Client: The target is a MarR family DNA-binding transcriptional regulator from Ferrimonas.

Target sequence: MTASKPLVELQQFLPYRMASTASHISQGLAQVYGQAPFSLALAEWRILAQLARSGEANAKVIAQLTDMDKTKVSRGVKTLEAKGLLHKRQDSQDNRATNLSLNQQGWQLYRDLAPLALAWESSLLSALTDAERQALFQILDKLDRQLERPVLID

Starting minibinder: SLLEEGERIKEEAKNVDSMDKEEFEKFAKKSKEIFALLYSEYRKSGSEEAKEMFYELFLMYVEMNRRRQ

Folding the sequences together gives this model.
């Protein structure tokens, strides 16, 4: 180890540490929605969850709200449609927009799956005290606000 | 019955930490097969008993798979 050269200690470097932990959390949650009988890909889970929240949306809005590229959204929508989970409605005012919502089977799948996703999160967070849980989200809020400040303001 | 198989899975799970790799893989596969059938039965019949057993086995599986990682 050449301590005289500047080294970034990656496990104590927040960008690396946050990305690593987020990746592990994502992999863990995938064992919930990706496992039979649900068998959803990440994009499908995100689209399903977003439509449950929004009610109805087109693919562009879904891509924006889920922070996914449009190609992944399009493929996920096609798969969810093939699984019989979506209702499609042509927008009468924009003939190129197709509005998507969950049909009865899609809602039922989400209602069965959401409690399991929340139980998984609760199990993860059980390693934390109540105070630590509150502090974690407060810290994330502060960091988000700091990142929204203009670069010219130090 | 399917509920009886579910109960046997729950009982066997108490020994999961003592299983070797091959034993665990067999148990995990069996567990997944059983809870998938329970979910299908719940969706087909509306059985609350099948739903409850499915949730127990599913959450148990997620936890034991995490511990064995």
């Amino acid at each position: 180890m050449t301590a005289s050269k500047p080294l970034v200690e990656l496990q104590q470097f927040l960008p690396y540490r946050m990305a690593s932990t987020a990746s592990h959390i994502s992999q863990g949650l995938a064992q919930v929605y990706g496992q039979a009988p649900f068998s959803l890909a990440l994009a499908e889970w995100r689209i399903l969850a977003q439509l449950a929240r929004s009610g109805e949306a087109n693919a562009k809005v879904i891509a924006q709200l889920t922070d996914m590229d449009k190609t992944k959204v399009s493929r996920g929508v096609k798969t969810l449609e093939a699984k019989g989970l979506l209702h499609k409605r042509q927008d009468s005012q924009d003939n190129r927009a197709t509005n998507l919502s969950l049909n009865q089977q899609g809602w039922q799948l989400y209602r069965d799956l959401a409690p399991l996703a929340l139980a998984w999160e609760s199990s993860l967070l059980s390693a934390l005290t109540d105070a630590e849980r509150q502090a974690l989200f407060q810290i994330l809020d502060k960091l988000d606000r700091q990142l929204e400040r203009p670069v010219l303001i130090d | 019955s399917l509920l009886e198989e579910g109960e046997r899975i729950k009982e066997e799970a108490k020994n999961v930490d003592s299983m070797d790799k091959e034993e665990f893989e067999k148990f995990a596969k069996k567990s997944k097969e059983i809870f998938a059938l329970l979910y299908s039965e719940y969706r087909k019949s509306g059985s609350e008993e099948a739903k409850e057993m499915f949730y127990e086995l599913f959450l148990m599986y997620v936890e034991m798979n995490r511990r064995r990682q």

Consultant: Every structure and binding outcome here is a computed prediction, not a measurement.

Client: True or false: a binder with tyrosine in place of Arg43 and leucine in place of Asn65 would outperform the starting design.

Consultant: False, it is predicted to underperform, so the start remains our baseline, the best design so far. In binder helix 2, Arg43 lies against the target's Gln108 and forms a salt bridge with its Asp112. Tyrosine keeps only the Gln108 contact. Position 65, in helix 3, merely grazes the target either way. The lost charge pair may matter, but the edits are not tested separately.

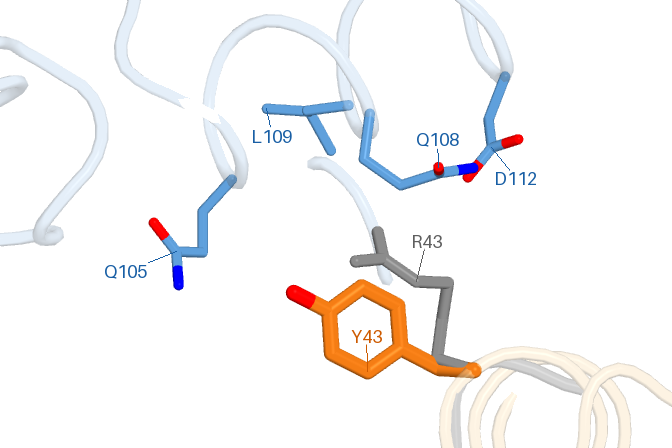
Tyrosine in place of Arg43 near target Gln108 and Asp112, with the old side chain gray, the new one orange and target residues blue. In every panel, a dashed line is a polar contact in that particular model; the text counts only contacts that most of the models share.

Client: Consider phenylalanine in place of Tyr39 and lysine in place of Leu59. Do they raise, lower or preserve binding?

Consultant: They roughly preserve predicted binding, and the baseline stays. Lacking a hydroxyl, Phe39 in helix 2 loses the hydrogen bond to target Asp112. It still touches that residue and Pro37, but not Phe38. Lys59 in helix 3 keeps target Leu116 and loses Ala119. The binder's Tyr55 gains contact with target Pro115, which may offset these losses.

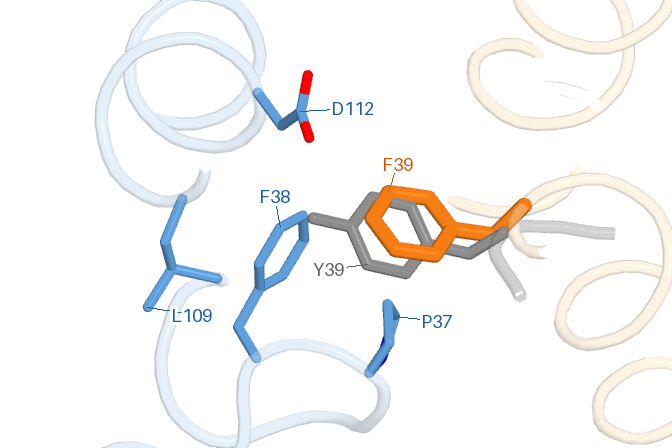
Phenylalanine in place of Tyr39, with target Pro37, Phe38 and Asp112.

Client: If we put valine in place of Phe58, does the binder hold on any differently?

Consultant: Yes, its modelled hold weakens. From helix 3, the ring of Phe58 reaches target Val32, Gln35, Phe38 and Leu116, whereas valine reaches only Leu116. It seems too small to fill this largely hydrophobic patch.

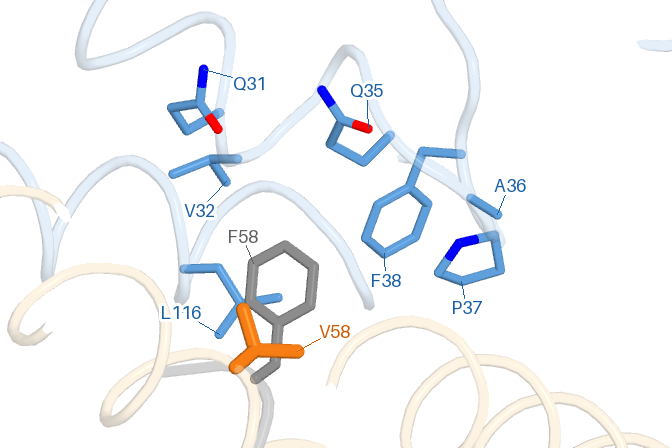
Valine in place of Phe58, with target Val32, Gln35, Phe38 and Leu116.

Client: Is glutamine in place of Tyr55 deleterious to binding?

Consultant: No, it is predicted to be advantageous, and it joins the baseline. Tyr55, in helix 3, rests on target Leu116 and hydrogen-bonds to the backbone of Asp112. Glutamine keeps only the Leu116 contact, so the contacts do not explain the gain. A slimmer, more flexible side chain may simply fit more easily.

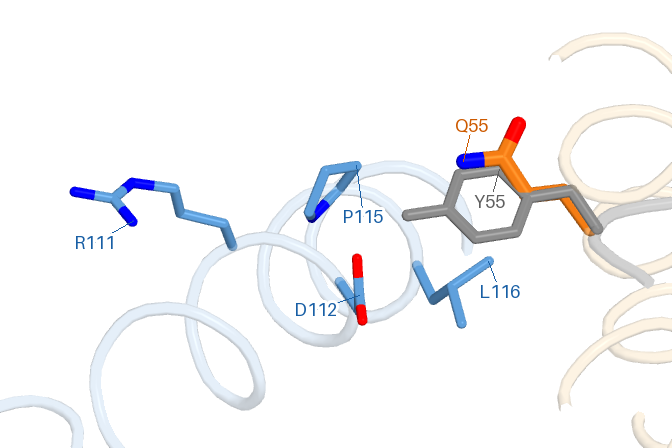
Glutamine in place of Tyr55, with target Asp112, Pro115 and Leu116.

Client: True or false: aspartate in place of Phe58, with leucine in place of Val62, would beat the baseline.

Consultant: False, it is expected to do far worse. In the baseline, Phe58 fills its patch while Val62, a helical turn away, meets target Gln31. The variant cannot be placed reliably on the target. Burying a charge among nonpolar residues is probably costly, though the leucine may contribute too.

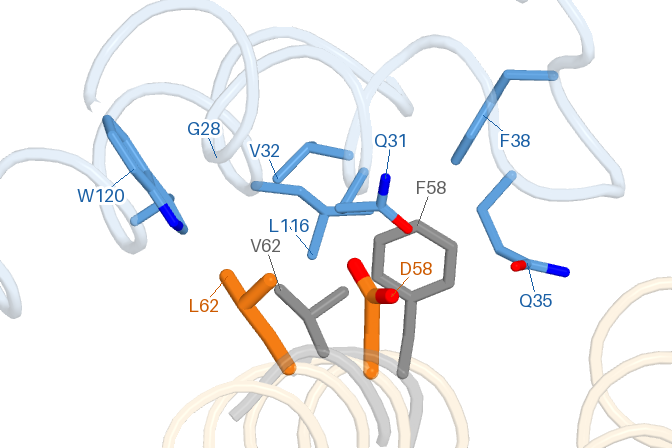
Aspartate in place of Phe58 and leucine in place of Val62, overlaid on the earlier design's pose near target Gln31, Val32, Phe38 and Leu116.

Client: Consider isoleucine in place of both Phe58 and Leu59. Does binding rise, fall or hold?

Consultant: It falls sharply in the prediction. The original pair covers the target from Val32 and Phe38 across to Leu116 and Ala119, while the variant has no dependable binding position. Hydrophobicity alone appears insufficient, and shape probably matters, although this trial cannot apportion the loss.

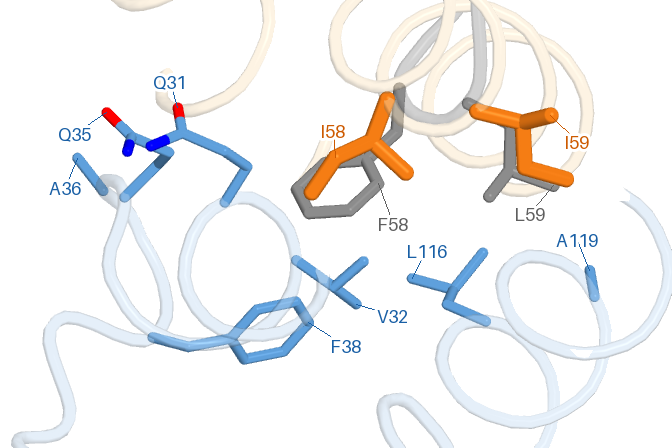
Isoleucine in place of Phe58 and Leu59, with target Val32, Phe38, Leu116 and Ala119.

Client: With serine in place of Met64, does the binder grip any differently?

Consultant: Yes, it is predicted to hold on better, and the edit is carried forward. Neither residue at this helix 3 position makes lasting contact with the target, so the interface offers no explanation. Any effect may be indirect, through the binder's own structure.

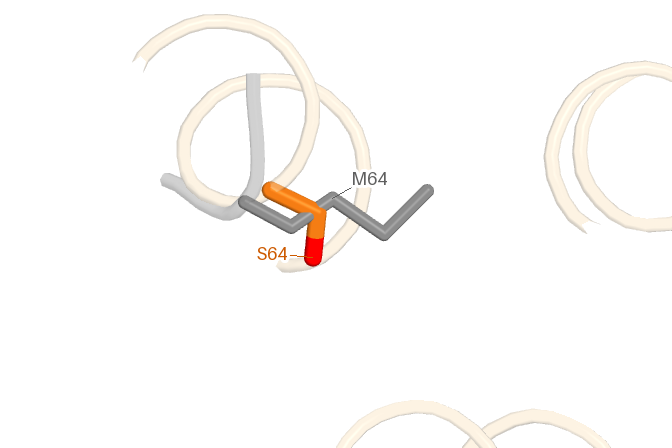
Serine in place of Met64, with no target residue close enough to draw.

Client: Are serine in place of Ala28 and leucine in place of the binder's Ala36 deleterious?

Consultant: No, together they improve computed binding, and both enter the baseline. Both sit in helix 2, where position 28 stays off the target. Leu36 reaches the target's Ala36 and Pro37, which the short alanine does not, while binder Phe35 eases away from target Gln35. Extra nonpolar contact with this loop is a plausible cause, but neither edit is tried alone.

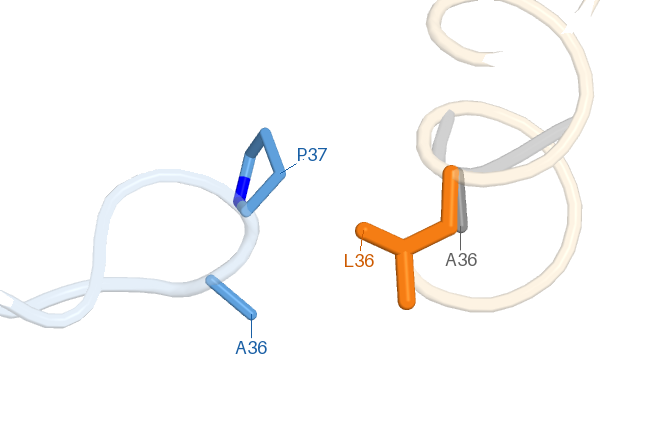
Leucine in place of binder Ala36, with the target's Ala36 and Pro37.

Client: True or false: glutamine in place of Glu52 would outperform the baseline.

Consultant: False, the two about tie in the prediction, so Glu52 stays. The edit removes a charge from helix 3, but neither side chain steadily engages the target.

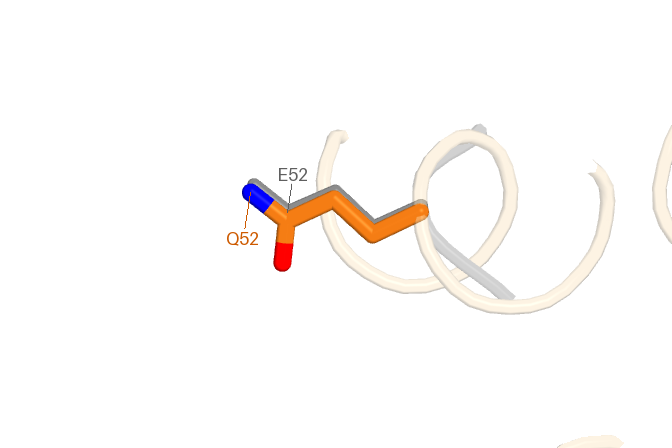
Glutamine in place of Glu52, with no target residue near enough to show.

Client: Consider valine in place of Leu57 and glutamate in place of Tyr61. Do they raise, lower or preserve binding?

Consultant: They are expected to preserve it, and neither is kept. Both are in helix 3, with position 57 off the interface before and after. Tyr61 leans on target Gln35, whereas glutamate hydrogen-bonds to it, so one kind of contact may stand in for the other.

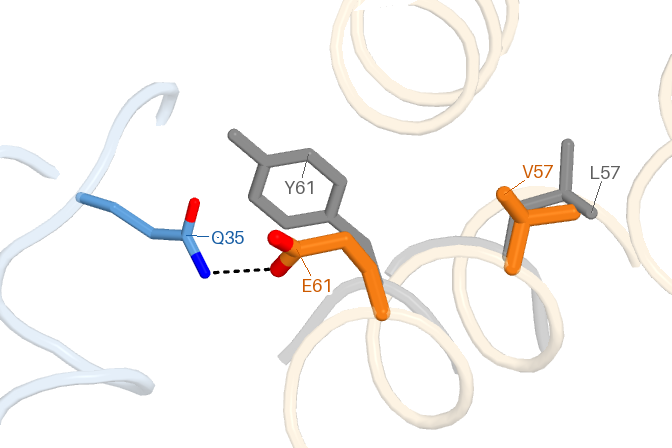
Glutamate in place of Tyr61 and valine in place of Leu57, with target Gln35.

Client: If we put valine in place of Phe58 and tryptophan in place of Tyr61, does the hold change?

Consultant: Yes, the predicted hold is far weaker. In this baseline, Phe58 also reaches target Pro37, and Tyr61 rests on target Gln35. The variant's placement is too uncertain to describe contacts. Valine has already fared poorly alone, and a larger ring nearby evidently does not rescue it.

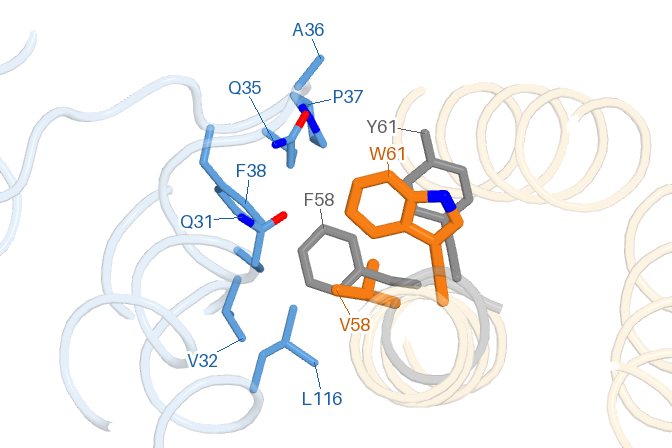
Valine in place of Phe58 and tryptophan in place of Tyr61, with target Val32, Gln35, Pro37, Phe38 and Leu116.

Client: Is serine in place of Asp20 deleterious?

Consultant: No, it is modelled as neutral, and the baseline stands. This position lies in a binder loop, where neither residue has a persistent contact with the target.

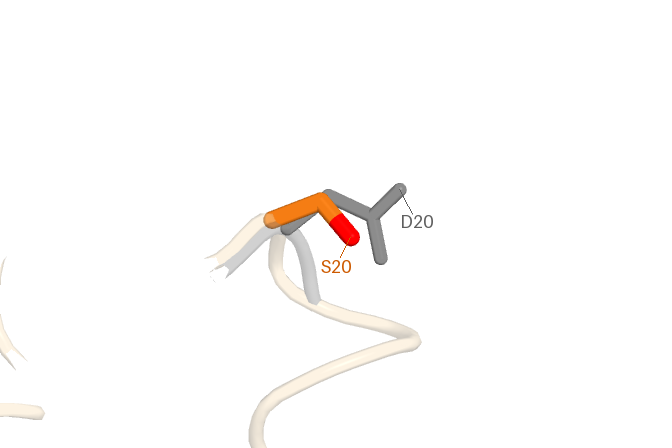
Serine in place of Asp20, with no target residue within drawing range.

Client: True or false: tyrosine in place of both Phe35 and Gln55 would beat the baseline.

Consultant: False, they are predicted to be about level, so neither edit is adopted. Phe35, in helix 2, only brushes the target loop, while Tyr35 settles against target Ala36 and hydrogen-bonds to its backbone. Tyr55 keeps target Leu116, adds Pro115 and restores the bond to the Asp112 backbone. Since glutamine is favored at 55 when compared alone, the edits may cancel. Added hydrogen bonds need not help, because polar groups give up water to form them.

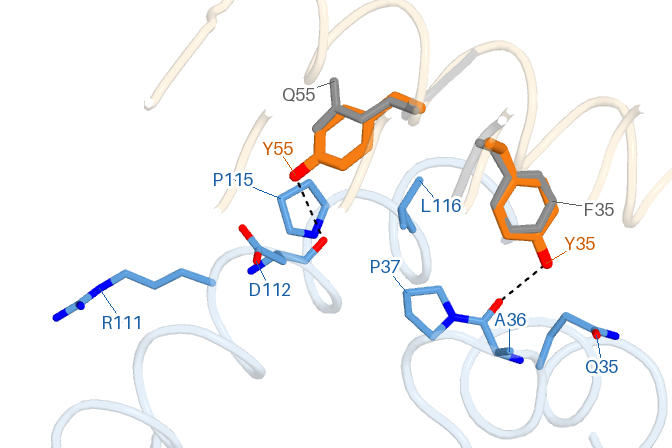
Tyrosine in place of Phe35 and Gln55, with target Ala36, Asp112, Pro115 and Leu116.

Client: Consider lysine in place of Phe35. Does it raise, lower or preserve binding?

Consultant: It lowers predicted binding. Lysine trades the ring's light contacts with target Gln35, Ala36 and Pro37 for a hydrogen bond to Gln35. With tyrosine tolerated in the previous pair, a ring may suit this spot better than a flexible, charged chain.

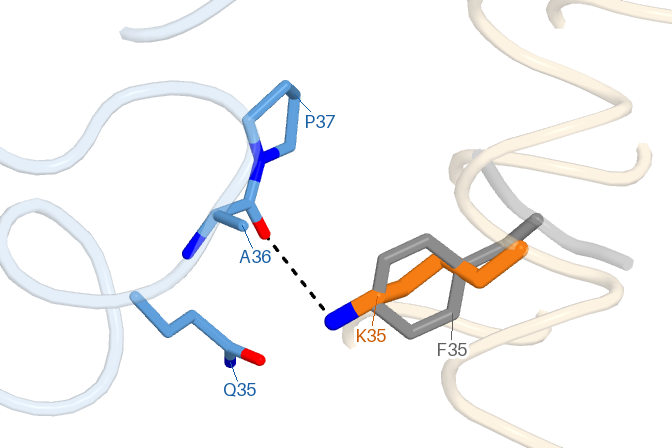
Lysine in place of Phe35, with target Gln35, Ala36 and Pro37.

Client: With alanine in place of Arg43, does the binder hold on any differently?

Consultant: Yes, it is expected to hold less well. In this baseline, Arg43 touches target Gln108 without the earlier salt bridge. Alanine loses that contact, and the binder's Tyr42 stops nestling against target Asp112. Arginine may therefore help by supporting its neighbor as well as by its own reach.

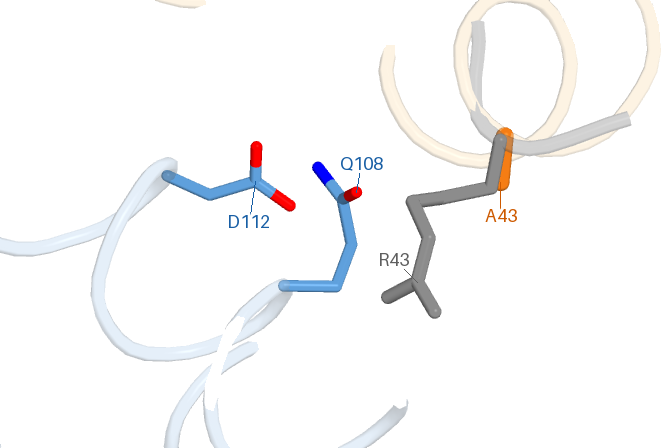
Alanine in place of Arg43, with target Gln108 and Asp112.

Client: Is valine in place of Phe58 deleterious on its own in the current baseline?

Consultant: Yes, severely so in the prediction. Phe58 spans target Val32, Gln35, Pro37, Phe38 and Leu116, and with valine no trustworthy bound arrangement emerges. The gains elsewhere apparently still depend on this ring.

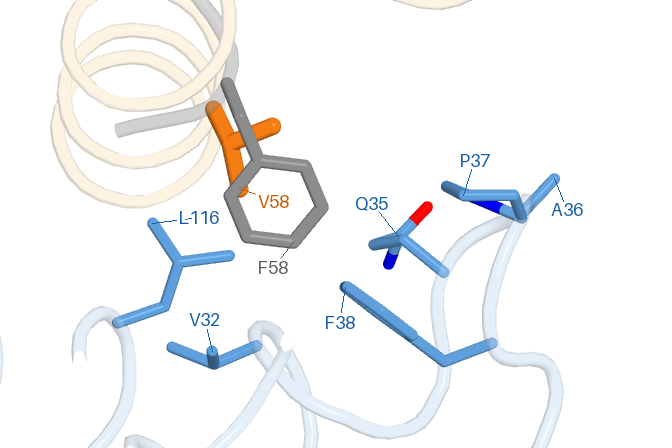
Valine in place of Phe58, with target Val32, Gln35, Pro37, Phe38 and Leu116.

Client: Which design comes out best?

Consultant: The one with serine in place of Ala28, leucine in place of Ala36, glutamine in place of Tyr55 and serine in place of Met64. It is predicted to bind far better than the start, and its interface is modelled with confidence.

Final sequence: SLLEEGERIKEEAKNVDSMDKEEFEKFSKKSKEIFLLLYSEYRKSGSEEAKEMFQELFLMYVESNRRRQ

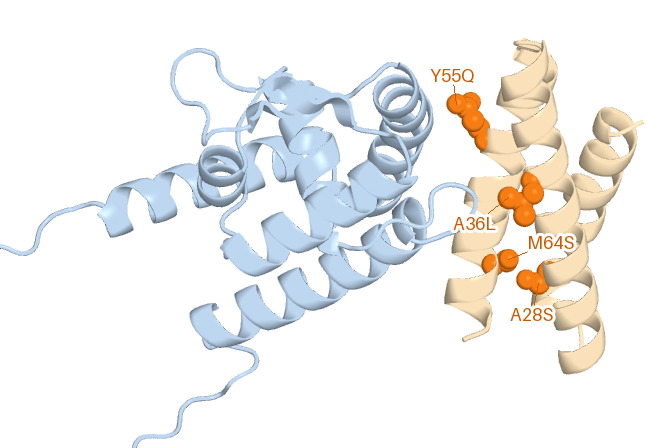
The final complex, with the target pale blue, the binder pale orange and side chains that differ from the start as orange spheres.

Client: So what does this target want from a binder?

Consultant: Above all, the predictions favor phenylalanine at binder position 58, set among target Val32, Pro37, Phe38 and Leu116. Binder Phe54 shares much of that nonpolar patch, and Leu59 extends the cover to target Ala119. At the edge, binder Val62 meets target Gln31, while Lys32 and Tyr61 engage target Gln35. Glutamate appears tolerable at 61, and glutamine is preferred to tyrosine at 55 as a lone edit.

On binder helix 2, Tyr39 and Tyr42 hydrogen-bond to target Asp112, though the bond from Tyr39 may be dispensable. The predictions favor arginine at 43, an aromatic ring at 35, and leucine at 36 together with serine at 28. They also favor serine at 64, for reasons the contacts leave open.

They argue against lysine at 35, alanine or possibly tyrosine at 43 and, most strongly, trading the ring at 58 for a smaller branched or charged side chain.